Side-chain edits in a minibinder modelled against an anti-sigma factor antagonist

The starting design is a helical minibinder of 75 residues that lays its second and third helices against an anti-sigma factor antagonist from Acidobacteriota, or possibly one domain of that protein. All structures and binding changes described here come from computation, not from laboratory measurement.

Target sequence: MLEIQTRRVEPDIVVLEIAGKITLGRESKELEWATENLVREQQKKIIFDLTGVTRIDSTGVGIIVMSAAQVKNSGGELRVAGAMGHVEQVLRLSSVDKLVALHPSATAAATGF

Starting design: GLESLIEALEEFRERLGSGFKKLKRRADLYIEVLRELIEEVKDASEEAQKNVENLFRAMMDYLKARKKEEEEENQ

Predicted structure:
């Protein structure tokens, strides 16, 4: 199950607080749609806060990478925050950390954004 | 290997009809991402290369599922 909450950090940063599992099916579609909506709204500074994510599979990793690319193509930037343990290991093993900035927390990701 | 997987994604993208414009853009975006990842892992361990391969296959499956959903909505 996946839960997504939206939080704003002044003046123009949007933080998606993501909890649960990012896996094939409904979870991946929900994240993709949330990102599409932010891009449609012309949000340029987006943080995926993964602190509450307990499991991610290859589909979830793919959605994160695709989301980052979608935001970049719109002239923005997506940063990932709070990936720890298994989630961090999967992202680094897949070399996603070479394409998307990984930060220890949403506060850290927002600093200097 | 990884090059043949890129070719498969390109064929998938080419065979999409004109009614799948959004899906085509997604496929193009993923092709760009995969080419970058292949460069990052070409000299890396077999495990890293296998993980990129698994990522590609999972995303191909995801795109095929999205295409099937759109076909059902259009009928």
């Amino acid at each position: 199950m996946l839960e997504i909450q939206t939080r704003r950090v002044e003046p123009d940063i949007v933080v998606l607080e993501i909890a649960g599992k990012i896996t094939l099916g409904r979870e991946s579609k929900e994240l993709e749609w949330a990102t599409e909506n932010l891009v449609r709204e012309q949000q340029k500074k987006i943080i995926f806060d993964l602190t509450g994510v307990t499991r991610i599979d290859s589909t979830g990793v793919g959605i994160i990478v695709m989301s980052a690319a979608q935001v970049k193509n719109s002239g923005g930037e997506l940063r990932v925050a709070g990936a720890m343990g298994h989630v961090e290991q999967v992202l680094r093993l897949s070399s996603v950390d070479k394409l998307v900035a990984l930060h220890p927390s949403a506060t850290a990701a927002a600093t200097g954004f | 290997g990884l090059e043949s997987l890129i070719e498969a994604l390109e064929e998938f993208r080419e065979r999409l009809g004109s009614g799948f414009k959004k899906l085509k853009r997604r496929a193009d975006l993923y092709i760009e991402v995969l080419r970058e990842l292949i460069e990052e892992v070409k000299d890396a361990s077999e495990e890293a290369q296998k993980n990129v391969e698994n990522l590609f296959r999972a995303m191909m499956d995801y795109l095929k599922a999205r295409k099937k959903e759109e076909e059902e909505e259009n009928q």

On binder helix 2, Lys22 and Arg26 form salt bridges in an acidic patch made by target Glu32 and Glu36. Leu29, Tyr30 and Val33 cover the target helix bearing Val65, Met66 and Ala69, and Leu37 reaches target Leu99. On binder helix 3, Ala58 and Met59 lie against target Ser58 and Gly62, Tyr62 hydrogen-bonds to target Glu32, and Arg66 and Glu69 pair with target Glu32 and Lys29, respectively. Each trial is built on and compared with the reference, meaning the best design so far. Residues belong to the binder unless assigned to the target.

Trial 1 tests p.Tyr30Phe, which is predicted to strengthen the interaction with the target. Both rings pack against target Met66, so the contacts do not explain the gain. Losing the hydroxyl may make the ring easier to bury beside a nonpolar methionine. The edit is carried forward.

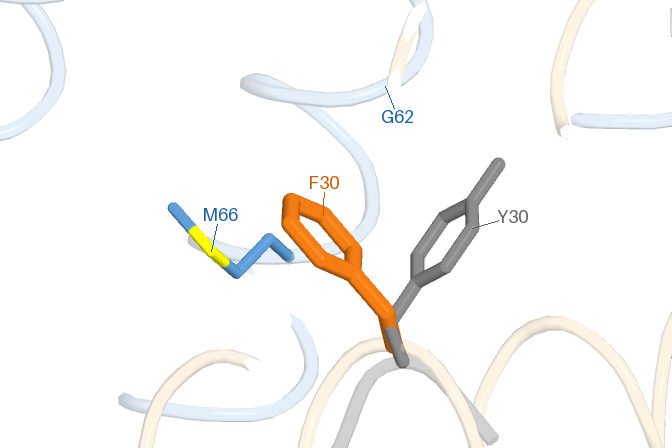
The p.Tyr30Phe site with target Gly62 and Met66; in the close-ups, the old side chain is gray, the new one orange and target residues blue. Dashes in these pictures mark polar contacts in a single prediction; the text counts only contacts that most of the models share.

In trial 2, the outcome of p.Leu63Phe is a predicted gain in binding. Leu63, on helix 3, has no steady target contact, whereas the larger phenylalanine grazes target Met66. Nearby, Tyr62 picks up target Leu24 and leaves target Ser28 and Lys29. The benefit may come from this repacking as much as from the ring's faint contact. The edit joins the reference.

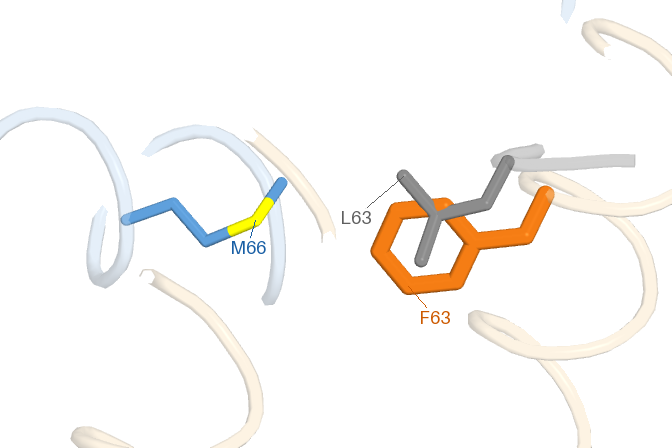
The p.Leu63Phe site with target Met66.

With p.Val33Ile in trial 3, predicted binding goes down. Valine packs on target Val65, and isoleucine extends to target Met66 and Ala69 as well. However, binder Glu32 loses its hydrogen bond to target Asn73, and Met59 leaves target Thr59. The extra methyl group may crowd an already snug site, and valine is retained.

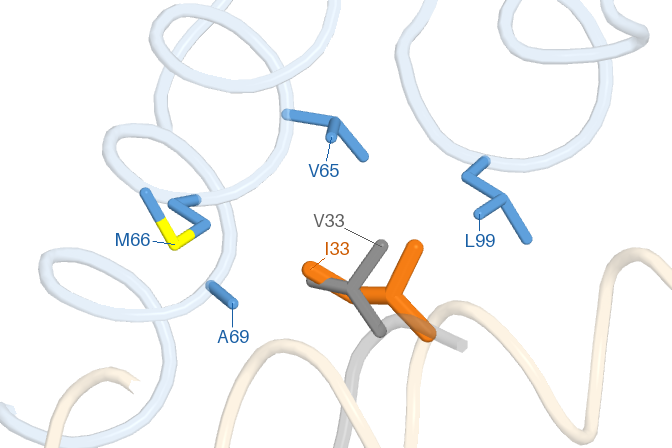
The p.Val33Ile site with target Val65, Met66, Ala69 and Leu99.

Trial 4 evaluates p.Arg26Leu/p.Ala48Glu, and the resulting design is modelled as a tighter binder than the reference. Position 26 trades a salt bridge with target Glu32 for packing on target Met66 and Gln70. On helix 3, where Ala48 has no steady contact, glutamate forms a salt bridge with target Lys98. The pose shifts, bringing Phe30 onto target Val65 and moving Val33 from there to target Leu99. Both edits suit their new neighbours chemically, but neither is tested alone, so the credit cannot be divided. Both are carried forward.

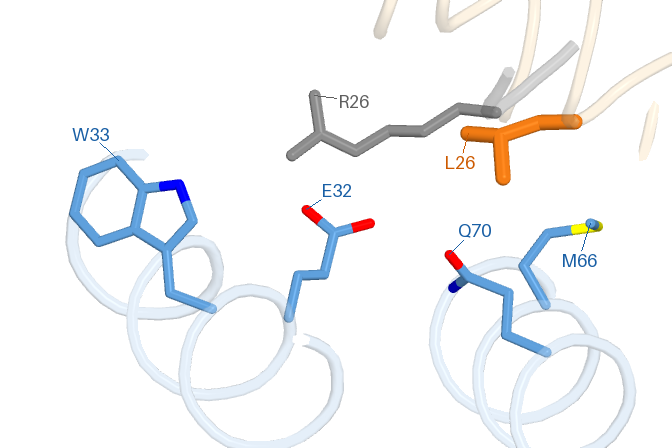
The p.Arg26Leu site with target Glu32, Trp33, Met66 and Gln70.

In trial 5, p.Glu36Gln/p.Phe63Leu leaves the predicted interaction about the same. Binder residue 36 only brushes target Lys72, whether charged or neutral, and restoring Leu63 removes the light touch on target Met66. Packing gains and losses elsewhere appear to balance. Phe63 may be dispensable in this background, or the glutamine may compensate for its removal. The reference is unchanged.

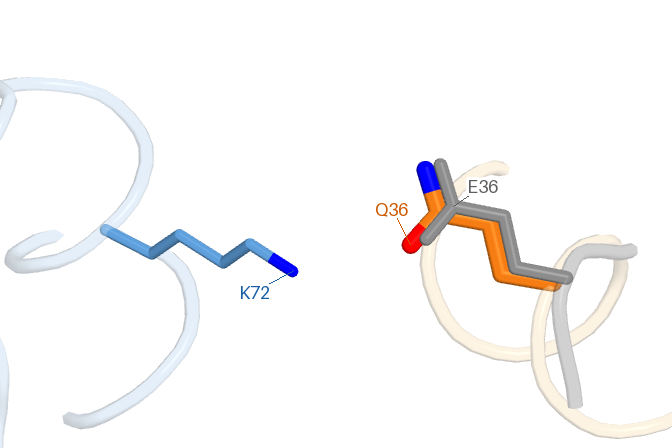
The p.Glu36Gln site with target Lys72.

The outcome of p.Glu71Asp in trial 6 is a large loss of predicted binding. Neither side chain at this helix 3 position has a steady target contact, and the loss of packing between distant Glu48 and target Lys98 hardly accounts for the result. Aspartate is less favorable in helices than glutamate, so an effect on the binder's own structure is possible. The edit is dropped.

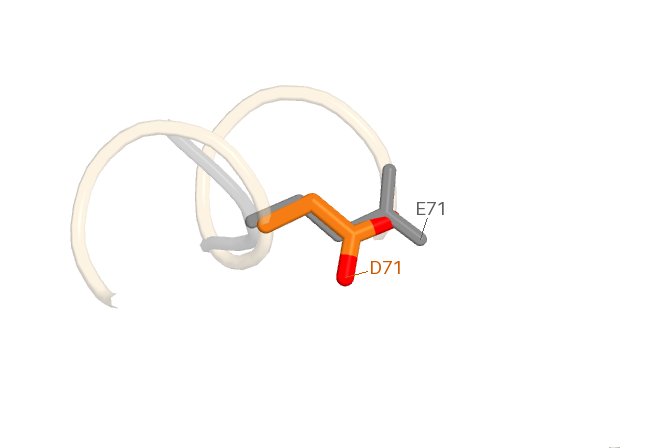
The p.Glu71Asp site, with the old binder laid onto the new pose and no target residue near enough to draw.

When p.Asn51Arg is made in trial 7, predicted binding stays about level. Like asparagine, arginine packs on target Leu93 and keeps a backbone hydrogen bond to target Ser95, although Glu48 stops packing on target Lys98. A backbone bond need not depend on the side chain, which may explain the tolerance. Asn51 stays.

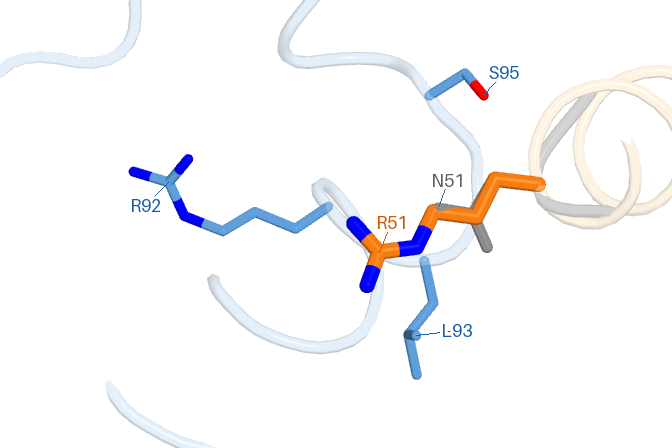
The p.Asn51Arg site with target Arg92, Leu93 and Ser95.

Trial 8 examines p.Ala27Val/p.Leu29Thr, which gives a looser binder in the model. Position 27 has no steady target contact in either form. Leu29 spans target Met66, Ala69, Gln70 and Asn73, of which the shorter, more polar threonine keeps only Ala69. The pose shifts, and Phe30 and Val33 leave target Val65 and Leu99, respectively. Reduced coverage at position 29 is a plausible cause, though the valine may contribute. Neither edit is kept.

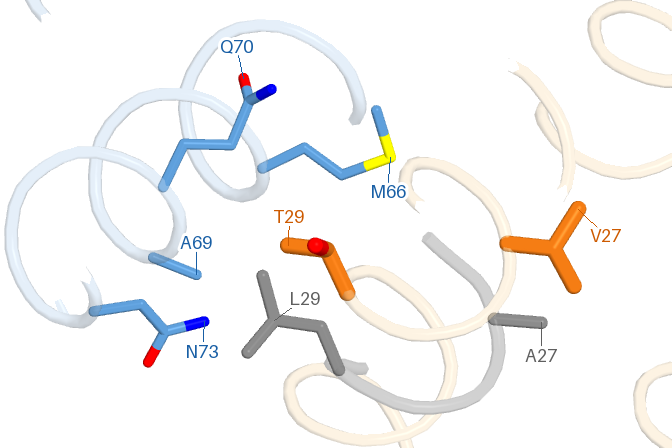
The p.Ala27Val/p.Leu29Thr edits with target Met66, Ala69, Gln70 and Asn73.

In trial 9, p.Glu14Asp/p.Leu26Lys greatly weakens the predicted interaction. Position 14, on helix 1, makes no steady target contact before or after. Lys26 gives up leucine's packing on target Met66 and Gln70 for salt bridges with target Glu32 and Glu36, and the shifted pose again loses the Phe30 and Val33 contacts gained in trial 4. The two trials together suggest that nonpolar packing serves position 26 better than charge pairing, although Asp14 could also disturb its helix. Both edits are discarded.

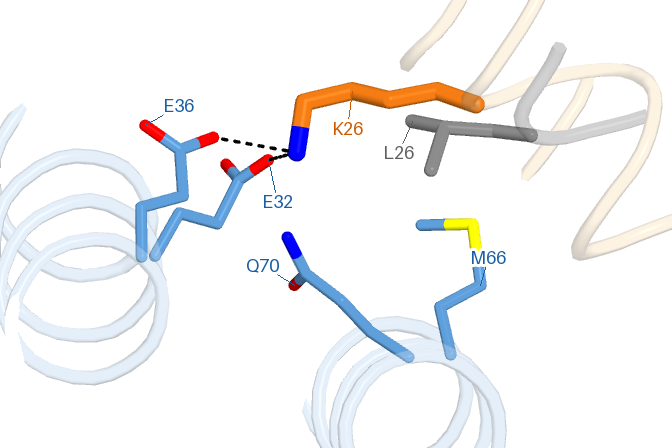
The p.Leu26Lys site with target Glu32, Glu36, Met66 and Gln70.

The result of p.Ala58Ser in trial 10 is a steep fall in computed binding. Alanine packs on target Ser58 and Val61, whereas serine keeps the former and exchanges the valine for target Thr59. As the pose shifts, Leu29, Val33 and Leu37 lose target Met66, Leu99 and Lys98, respectively. A hydroxyl is probably hard to accommodate where the helices meet so closely. Alanine remains.

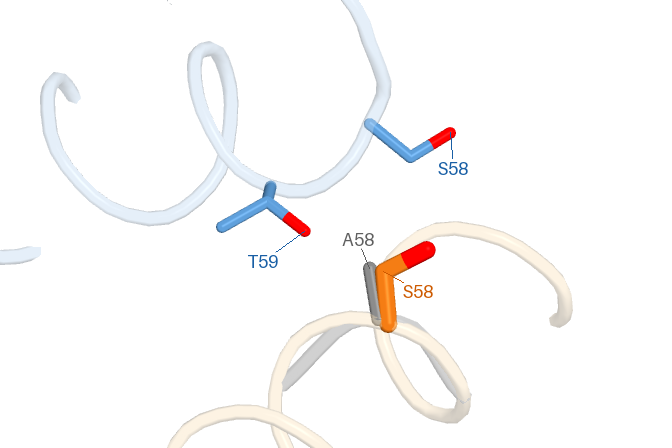
The p.Ala58Ser site with target Ser58 and Thr59, with the old binder laid onto the new pose.

With p.Glu69Asp in trial 11, predicted binding drops sharply. Glutamate packs on target Lys29, and aspartate forms a salt bridge with it, but the pose shifts and sheds the same three helix 2 contacts as in trial 10. The shorter side chain may reach the lysine only at a cost to the overall fit, or it may weaken helix 3. The edit is not adopted.

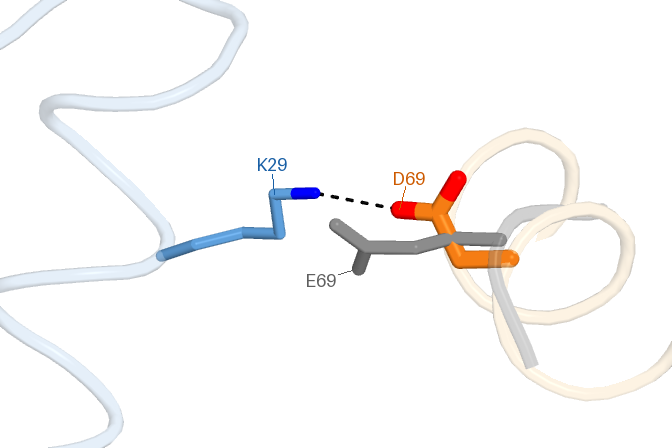
The p.Glu69Asp site with target Lys29, with the old binder laid onto the new pose.

Trial 12 evaluates p.Leu26Ile/p.Ala65Thr, and the design is expected to bind less tightly than the reference. Isoleucine only skims target Met66 and Gln70, on which leucine packs. At position 65, threonine grazes target Leu24 and Thr59 as alanine does, while Glu69 loses target Lys29. Both new side chains branch at the beta carbon, which tends to suit helices poorly, and either could be responsible. Neither is retained.

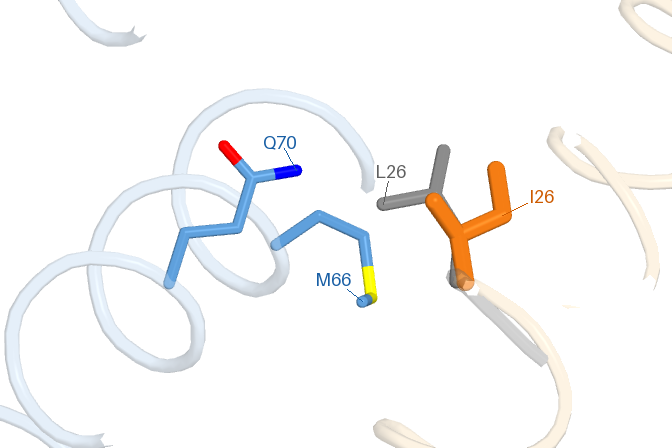
The p.Leu26Ile site with target Met66 and Gln70.

In trial 13, p.Asn51His has little effect on the predicted interaction. Histidine still packs on target Leu93 but lacks the backbone hydrogen bond to target Ser95, and Glu48 and Glu69 stop packing on their target lysines. That bond thus appears dispensable, and the one contact shared by all three residues tried here is with target Leu93. The reference stands.

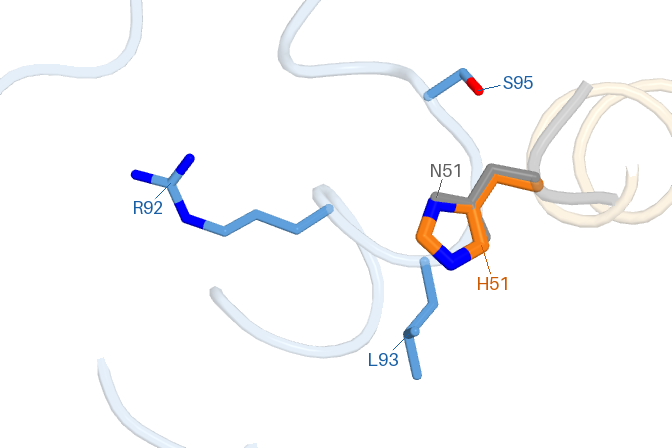
The p.Asn51His site with target Arg92, Leu93 and Ser95.

The outcome of p.Val52Leu in trial 14 is a large predicted loss of binding. Val52 makes a backbone hydrogen bond to target Ser95, whereas leucine has no steady target contact. The pose shifts, taking Leu29 off target Met66 and Ala69 and Leu37 off target Lys98. Since a backbone bond does not use the side chain, the larger leucine probably acts indirectly, perhaps by altering how the binder's helices pack. Valine is kept.

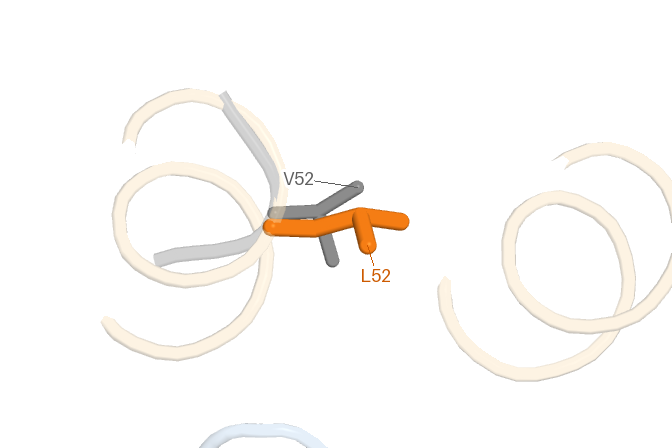
The p.Val52Leu site, with the old binder laid onto the new pose and no target residue near enough to draw.

When p.Lys22Arg/p.Asp61Tyr is made in trial 15, modelled binding decreases. Arginine keeps lysine's salt bridge to target Glu36, adds one to target Glu32 and packs on target Trp33, but comes near the like charge of target Arg40. Tyrosine replaces the hydrogen bond from Asp61 to target Ser58 with packing on target Leu24, and the pose shifts. Charge repulsion, the missing hydrogen bond or both may outweigh the new contacts. The pair is dropped.

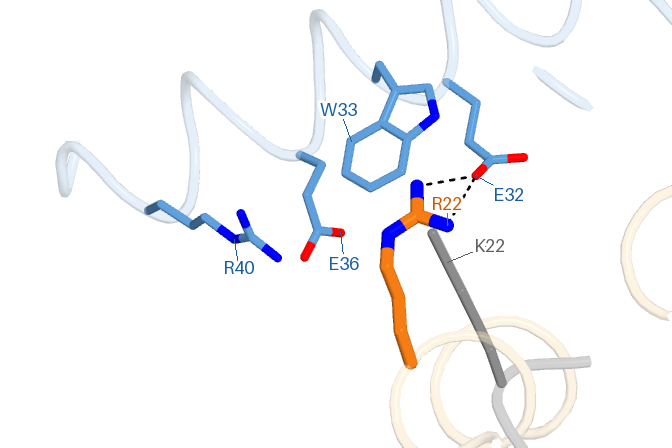
The p.Lys22Arg site with target Glu32, Trp33, Glu36 and Arg40.

In trial 16, p.Ala58Ser/p.Glu73Ser strongly weakens the predicted interaction. Binder Ser58 again exchanges target Val61 for target Thr59 in a shifted pose, and Ser73 loses the glutamate's salt bridge to target Lys29. Because p.Ala58Ser alone produces a large loss, this trial says little about the value of that bridge. Neither edit is carried forward.

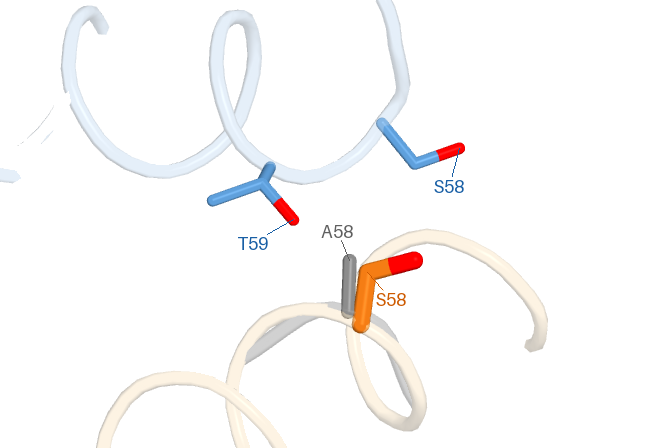
The p.Ala58Ser site with target Ser58 and Thr59, with the old binder laid onto the new pose.

The result of p.Leu55Met in trial 17 is a loss of computed binding. Leucine lightly touches target Val61, Val65, Ser94 and Leu99, while methionine packs more firmly on target Val61, Gly62 and Val65. The pose shifts, however, and Leu29 and Leu37 lose the same contacts as in trial 14. The longer side chain may improve its own fit at the expense of helix 2. Leucine stays.

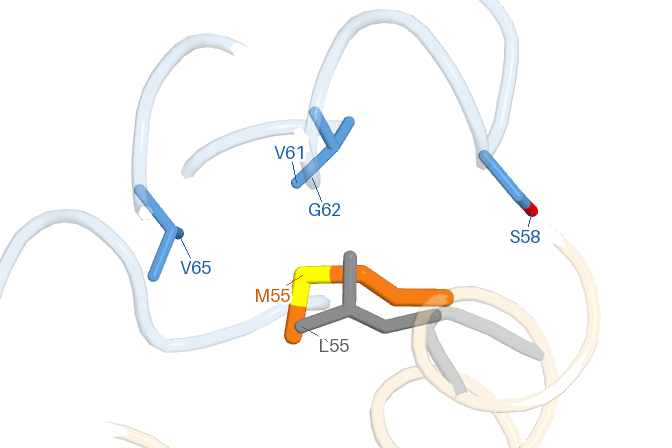
The p.Leu55Met site with target Ser58, Val61, Gly62 and Val65, with the old binder laid onto the new pose.

Trial 18 assesses p.Leu29Phe/p.Glu69Gln, which yields a binder predicted to be looser than the reference. Phenylalanine keeps target Met66, Gln70 and Asn73 but misses target Ala69, and neighbouring Leu26 loses target Gln70. Gln69 still packs on target Lys29 but no longer offers an opposite charge. A poorly fitting ring and weaker electrostatic attraction are both plausible causes. The edits are not kept.

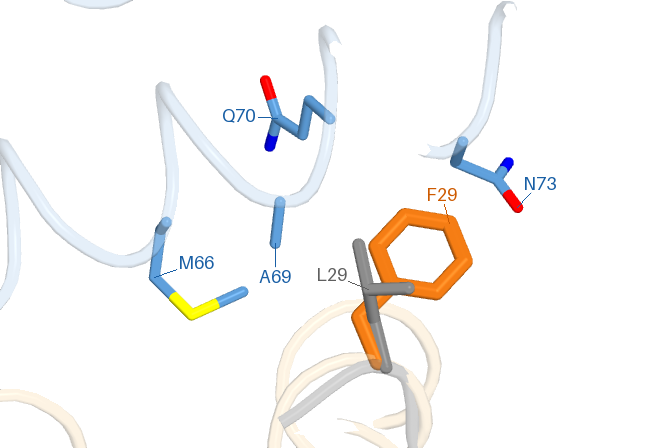
The p.Leu29Phe site with target Met66, Ala69, Gln70 and Asn73.

The best design overall is that of trial 4, carrying p.Arg26Leu/p.Tyr30Phe/p.Ala48Glu/p.Leu63Phe. It is predicted to bind far better than the starting design, and its interface is modelled with confidence.

Final design: GLESLIEALEEFRERLGSGFKKLKRLADLFIEVLRELIEEVKDASEEEQKNVENLFRAMMDYFKARKKEEEEENQ

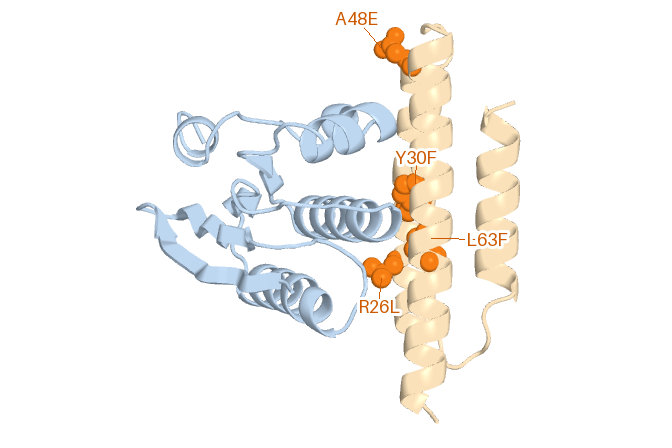
The whole final complex, with the target in pale blue, the binder in pale orange and side chains that differ from the start as orange spheres.

For this target, the predictions favor a well-fitted nonpolar surface centred on target Val65 and Met66. Leu26, Leu29, Phe30 and Met59 supply it, with Val33 reaching target Leu99 and a less certain contribution from Phe63. Close fit favors alanine at 58, valine at 33 and 52, and leucine at 55. Around this core, the best model places Lys22 by target Glu36, Tyr62 and Arg66 by target Glu32, Asp61 by target Ser58, Glu48 by target Lys98, and Glu69 and Glu73 by target Lys29, although the individual worth of most of these polar contacts is untested. Position 51 accepts asparagine, arginine or histidine.

The predictions disfavor a hydroxyl at 30 or 58, longer side chains at 33, 52 and 55, and shortening glutamate to aspartate at 69 or 71. Evidence from paired edits also argues against a positive charge at 26 and against replacing Leu29 with threonine or phenylalanine. In these models, an added salt bridge or extra local packing does not pay when it comes with a shift that pulls helix 2 off its contacts with target Met66, Lys98 and Leu99.